# A nanobody against a Hyphomicrobiales phage tail assembly protein

The starting design is a 116-residue nanobody modelled against a phage tail assembly protein from Hyphomicrobiales, possibly one domain of it.

Target: MSEPVKVKLSTTYKLAGVETDEITIREPKVADLITVESVSNGGGNNAVLTLMIAQLSGATQPEIAQFSISDYKRCSKIVTPFLIEASADGDA

Starting design: EVQLQASGGGLVQAGGSLRLSCAASRSLSSFFFFGWYRQAPGKQRELVASILSIGTTTYPDSVKGRFAISRDNAENTVYLQMNSLKPEDTAVYYCNTITSRLRSFWGQGTQVTVSS

Predicted complex (target, then binder):
């Protein structure tokens, strides 16, 4: 999946200074994974999902936290495969 | 370190049901993702159900409507309810989790065999 994914939102939000009803989620780079791992130390499960959505869309975590549950779940479905692929064998 | 114990497999006739269990050695609140995978001989392992910490579930078309994943946080256990089983569902089933630190852990497999 090399092209960004556009996700239609249920309402208009202010994201990165722009009023929009759409968020664009790009494929992660190594730097994004490093950031998520470093911030997720003790940050909880929702912090991992929220941070990845923010990293890949250019929005801020507080902006993503304002999403309705349904909008958040739509975005989480997009980023979950990236998190699975990025996870490391915990027994290593 | 996380230990996962999958159980509940067995032999069942087509059209039957089974419920798989995956008991975790730590609180389920420690994990952002739980998944059930299956692997038949000579085939690639495939995801057949997942549940996120926020409750989002996902299923491939091959099992949608027949399989349901759920969890019991008090028992630290995730379940896979498999209904309307077909011979094509025959495989070793594995549970998997990913922690909030992006570490992946796997349980031992449990064999499911569906006879016609």
């Amino acid at each position: 999946m090399s092209e960004p994914v556009k996700v239609k939102l249920s309402t208009t939000y202010k994201l990165a200074g722009v009023e929009t009803d759409e968020i664009t989620i790009r494929e992660p780079k190594v730097a994004d994974l490093i950031t998520v791992e470093s911030v997720s130390n003790g940050g909880g499960n929702n912090a991992v999902l929220t941070l990845m959505i923010a990293q890949l869309s250019g929005a801020t975590q507080p902006e993503i936290a304002q999403f309705s549950i349904s909008d958040y779940k739509r975005c989480s479905k997009i980023v979950t495969p990236f998190l699975i692929e990025a996870s490391a064998d915990g027994d290593a | 370190e996380v230990q996962l114990q999958a159980s509940g497999g067995g032999l069942v006739q087509a059209g039957g049901s089974l419920r798989l269990s995956c008991a975790a050695s730590r609180s389920l609140s420690s994990f952002f993702f739980f998944g059930w995978y299956r692997q038949a001989p000579g085939k690639q392992r495939e995801l057949v159900a997942s549940i996120l910490s926020i409750g989002t579930t996902t299923y491939p078309d091959s099992v949608k409507g027949r399989f349901a994943i759920s969890r019991d946080n008090a028992e630290n256990t995730v379940y896979l309810q498999m209904n309307s089983l077909k011979p094509e569902d025959t495989a070793v089933y594995y549970c998997n989790t990913i922690t909030s630190r992006l570490r992946s852990f796997w349980g031992q497999g449990t064999q499911v065999t569906v006879s016609s």

Numbering is sequential along each chain, not an antibody scheme. Structures and outcomes alike are computed, and none is experimentally confirmed.

In the binder's CDR1, the backbone hydrogen-bonds to target Asn45, Phe32 rests against target Asn45, Leu49 and Leu83, and Phe33 covers target Thr80 and Ile84. In CDR2, Ile54 meets target Leu49, Tyr72 and Lys73. CDR3 sets Ile98 against target Ile84 and Ser87 and pairs backbones with target loop residues Ala88 and Gly90.

## p.Ser53Arg + p.Ser104Gly

Built from the starting design, this variant is predicted to be a far weaker binder. Ser53 in CDR2 originally sits against target Asn45, while Ser104 in CDR3 pairs with the target loop. The variant has no reliable pose. Arginine may crowd the interface, or glycine may make the paired backbone too flexible.

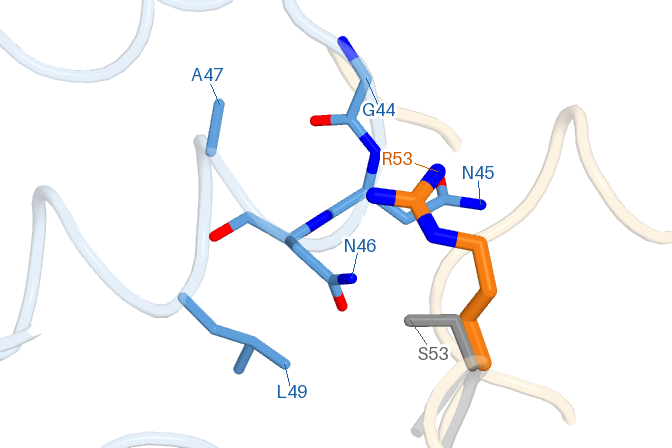
p.Ser53Arg overlaid on the earlier pose near target Asn45 and Asn46, with the old side chain gray, the new orange and target residues blue. Only one of the repeated predictions is pictured each time, with dashes for its possible hydrogen bonds; the text counts only contacts that most of the models share.

## p.Phe32Tyr + p.Ile98Val

For this binder, the pair greatly hinders predicted binding, and the new contacts are uncertain. Tyrosine would bring a hydroxyl toward nonpolar target Leu49 and Leu83, while valine offers one carbon less to target Ile84. Either could be costly.

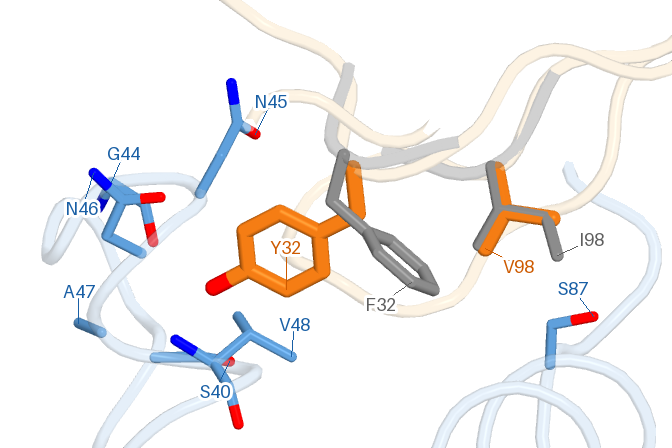
p.Phe32Tyr + p.Ile98Val on the earlier pose, near target Asn45, Val48 and Ser87.

## p.Leu28Pro + p.Ser29Asn + p.Phe33Trp

Computed against the starting design, the outcome is strongly negative for binding. Leu28 originally grazes target Asn45, which also bonds to the binder's Ser29 backbone. The variant cannot be placed reliably. Proline may distort CDR1, or tryptophan may be too large against target Thr80 and Ile84.

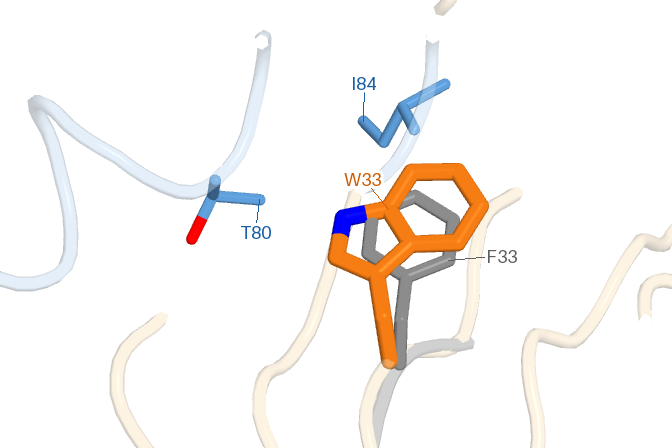
p.Phe33Trp on the earlier pose, near target Thr80 and Ile84.

## p.Ser100Arg + p.Leu102Met

With these changes, the binder's hold is expected to loosen sharply. In the starting CDR3, the Ser100 backbone bonds to target Ser40, and Leu102 leans on target Leu83. No dependable pose emerges; arginine may not fit where serine does, though methionine could also contribute.

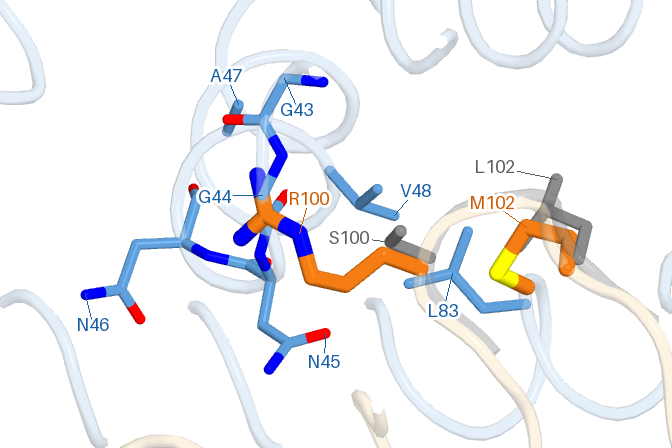
p.Ser100Arg + p.Leu102Met on the earlier pose, near target Gly44, Val48 and Leu83.

## p.Thr57Gln + p.Ser100Leu + p.Arg101Phe

This variant, again built from the starting design, is predicted to bind far more weakly. Thr57 in CDR2 only brushes target Lys77, whereas Ser100 and Arg101 hydrogen-bond to target Ser40 and Asn41. Two bulky hydrophobic residues may suit that polar patch poorly, although their placement is unresolved.

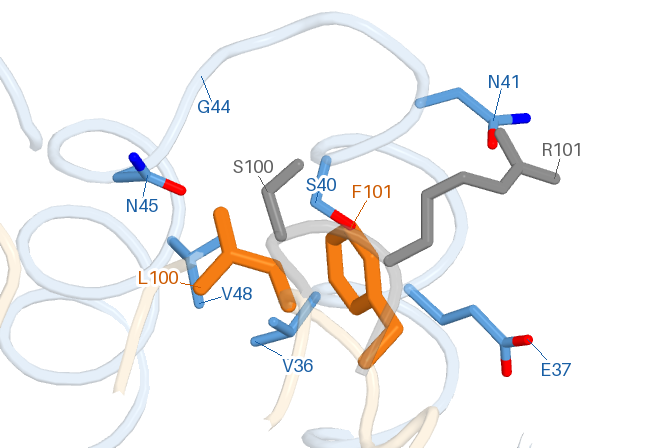
p.Ser100Leu + p.Arg101Phe on the earlier pose, near target Ser40 and Asn41.

## p.Phe32Leu + p.Thr58Asp

This pair greatly helps predicted binding and gives the best design so far. Leu32 keeps phenylalanine's packing against target Asn45, Leu49 and Leu83, though its backbone hydrogen bond lapses. In CDR2, Thr58 scarcely reaches target Lys77, but Asp58 lies against it and forms a salt bridge.

Nearby, binder Ile54 and Thr56 gain hydrogen bonds to target Lys73 and Ser76 respectively, and binder Leu52 shifts from target Thr80 to Ser76. Charge pairing and a smaller hydrophobic side chain may both improve the seating; their contributions cannot be separated.

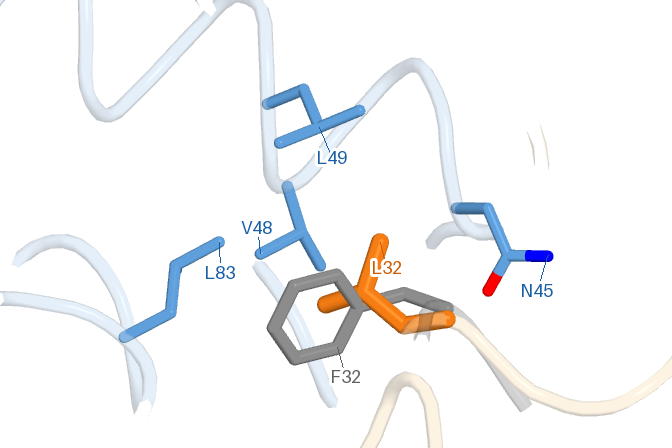
p.Phe32Leu with target Asn45, Val48, Leu49 and Leu83.

## p.Leu32Phe + p.Ser100Ala

Computed against that new best design, the outcome is negative for binding. Phe32 recovers its backbone bond to target Asn45. Ser100 by now nestles against target Gly44 and Asn45, which alanine only skims, and CDR2 loses both new hydrogen bonds. The restored ring or the missing hydroxyl could be responsible.

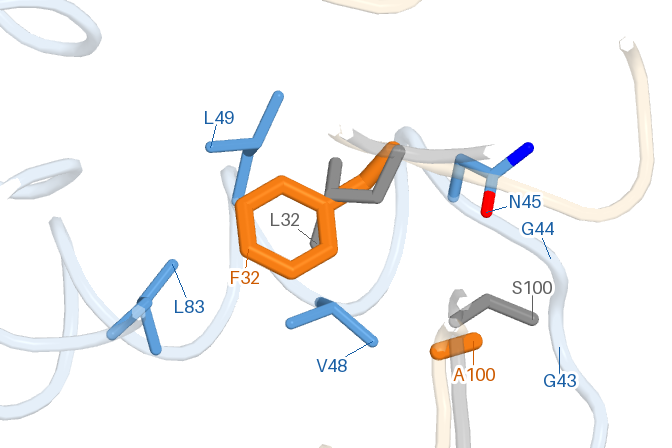
p.Leu32Phe + p.Ser100Ala with target Gly44, Asn45, Leu49 and Leu83.

## p.Gly55Asp + p.Thr57Ile

With these CDR2 changes, the binder's hold is expected to tighten, and both are carried forward. Gly55 has no stable contact, while Asp55 just reaches target Lys73. Ile57 gives up threonine's faint contact with target Lys77, and binder Arg103 gains a hydrogen bond to the backbone of target Asp89. Attraction between aspartate and lysine may help, but such light contacts explain little.

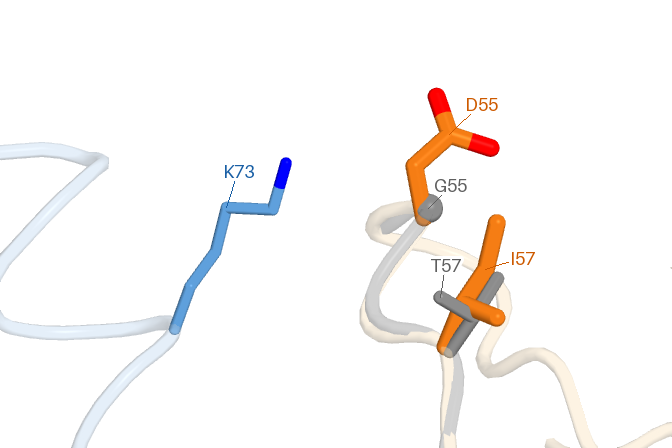
p.Gly55Asp + p.Thr57Ile with target Lys73.

## p.Phe31His + p.Ile54Asp + p.Arg103Ser

Built from the best design so far, this variant is predicted to be much weaker, with no trustworthy pose. Aspartate would put a charge where Ile54 covers target Leu49 and Tyr72, and serine probably cannot reach target Asp89 as arginine does. Phe31 bonds to target Asn45 through its backbone, so histidine's role is unclear.

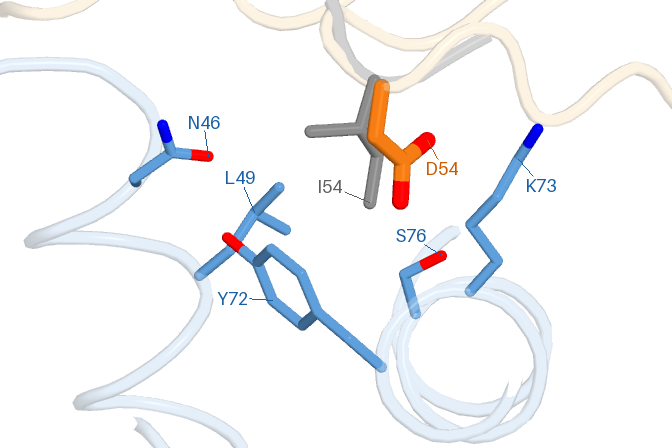
p.Ile54Asp on the earlier pose, near target Leu49, Tyr72 and Lys73.

## p.Ile54Phe + p.Ser100Ala

For this binder, the pair hinders predicted binding. Phe54 keeps target Tyr72 and Lys73, adding a backbone bond to the latter, but trades target Leu49 for Ile69. Neighbouring contacts rearrange, and binder Thr56 loses its bond to target Ser76. Ala100 again makes only glancing contact with target Gly44 and Asn45, so phenylalanine cannot be singled out.

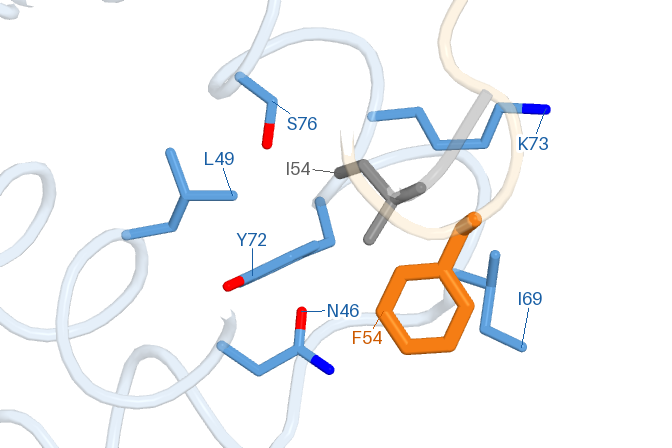
p.Ile54Phe with target Leu49, Ile69, Tyr72 and Lys73.

## p.Ser30Met + p.Asp55Asn + p.Leu102Asp

Against the best design so far, the computed outcome is strongly negative, and the pose is uncertain. Ser30 and Asp55 lie at the interface's edge, while Leu102 pairs backbones with target Ala88. Asp102 may be unwelcome near nonpolar target Val48 and Leu83, and Asn55 removes a negative charge beside target Lys73.

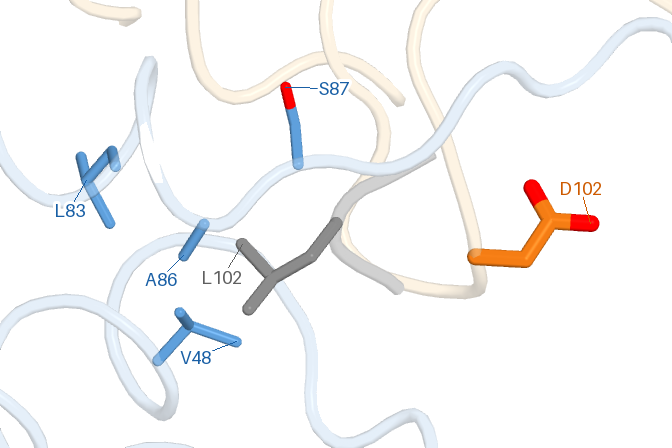
p.Leu102Asp on the earlier pose, near target Val48 and Leu83.

## p.Ile98Tyr + p.Phe105Asn

With this CDR3 pair, the modelled hold loosens greatly. Beforehand, Ile98 fits against target Ile84 and Ser87, and Phe105 lies over target Gly90. The new contacts are unresolved, but tyrosine may overfill the first site and asparagine may cover the second poorly.

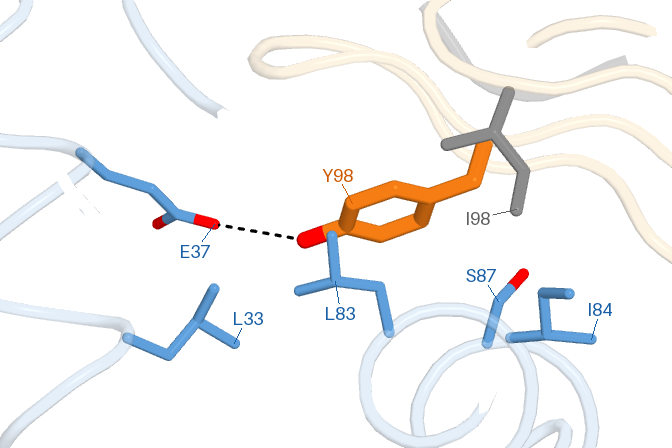
p.Ile98Tyr with target Leu83, Ile84 and Ser87.

## p.Ile98Ser + p.Ser100Arg

This variant is predicted to bind far more weakly than the best design so far and finds no convincing pose. Serine would remove hydrophobic contact with target Ile84, while arginine may crowd target Gly44 and Asn45.

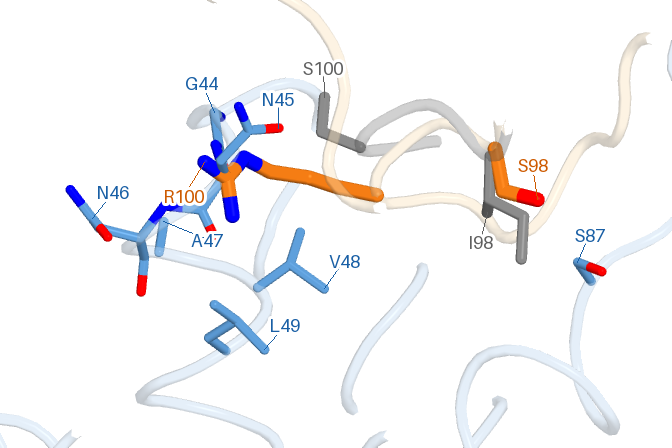
p.Ile98Ser + p.Ser100Arg on the earlier pose, near target Gly44, Asn45 and Ser87.

## p.Ile98Gln + p.Ser100His

These changes severely hinder predicted binding, again leaving placement uncertain. Glutamine offers a polar amide to target Ile84, and histidine needs more room beside target Gly44 than serine does. Either mismatch could account for the loss.

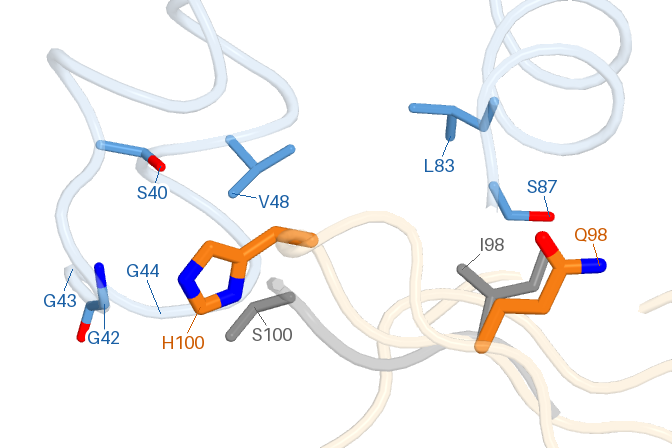
p.Ile98Gln + p.Ser100His on the earlier pose, near target Gly44, Leu83 and Ser87.

## p.Leu32Val + p.Arg103Glu

Computed against the best design so far, the outcome is strongly negative, without a dependable pose. Valine may be too short to reach target Val48, Leu49 and Leu83 as Leu32 does. Glu103 cannot donate arginine's hydrogen bond to target Asp89 and may be repelled by that acidic loop.

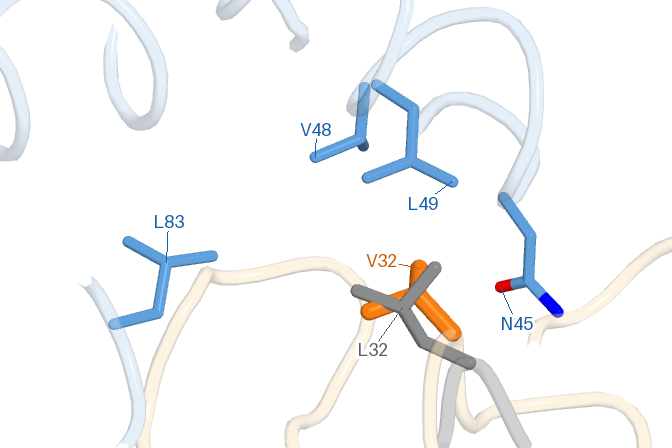
p.Leu32Val on the earlier pose, near target Val48, Leu49 and Leu83.

## p.Ser30Glu + p.Asp58Thr + p.Phe105His

With these changes, the binder's hold is expected to tighten, and all three are kept. His105 preserves the ring contact with target Gly90 and adds a hydrogen bond to target Asp91, as does the backbone of binder Trp106. Binder Arg103 exchanges its bond to target Asp89 for packing against target Ala88.

Glu30, like serine, only grazes target Asn45. Thr58 gives up aspartate's packing against target Lys77, where the salt bridge is already absent. The added loop bonds plausibly explain the gain, though no design isolates His105.

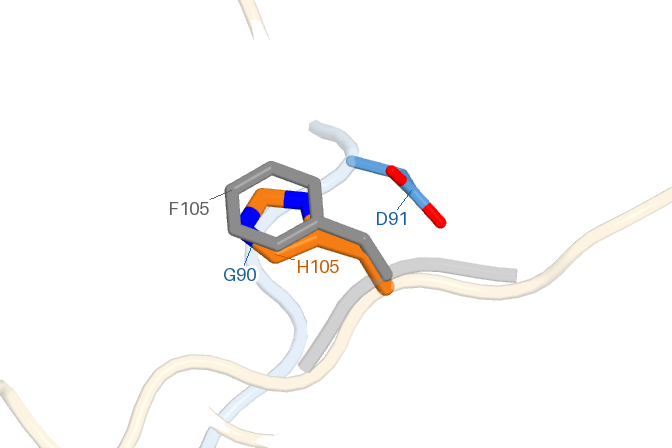
p.Phe105His with target Gly90 and Asp91.

## p.Ser30Glu + p.Phe32Leu + p.Gly55Asp + p.Thr57Ile + p.Phe105His

The best design overall carries these five changes and is predicted to bind far better than the start.

Final design: EVQLQASGGGLVQAGGSLRLSCAASRSLSEFLFFGWYRQAPGKQRELVASILSIDTITYPDSVKGRFAISRDNAENTVYLQMNSLKPEDTAVYYCNTITSRLRSHWGQGTQVTVSS

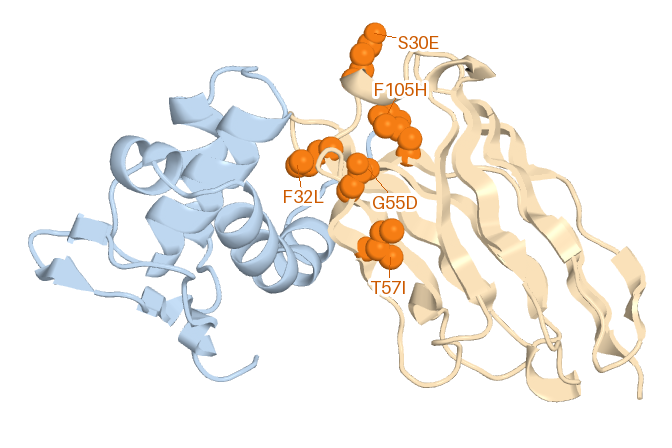
The final complex, with the target pale blue, the binder pale orange and side chains that differ from the start as orange spheres.

## What this target wants

The predictions favor a hydrophobic centre: binder Leu32 against target Leu49 and Leu83, binder Phe33 and Ile98 against target Ile84, and binder Ile54 against target Leu49 and Tyr72. Backbone hydrogen bonds flank it, from CDR1 to target Asn45 and from binder Leu102 and Ser104 to target Ala88 and Gly90.

Around that centre, they favor small, polar Ser100 beside target Gly44, Thr56 bonding to target Ser76, and Arg103 and His105 along the target's acidic loop. Negative charge in CDR2 near target Lys73 or Lys77 accompanies two gains, although binder Asp58 is dispensable.

Designs that enlarge binder position 100, replace Ile98, or put an acid at 54, 102 or 103 are all predicted to bind far worse. These are the changes to avoid, with the caution that each is tested only alongside others.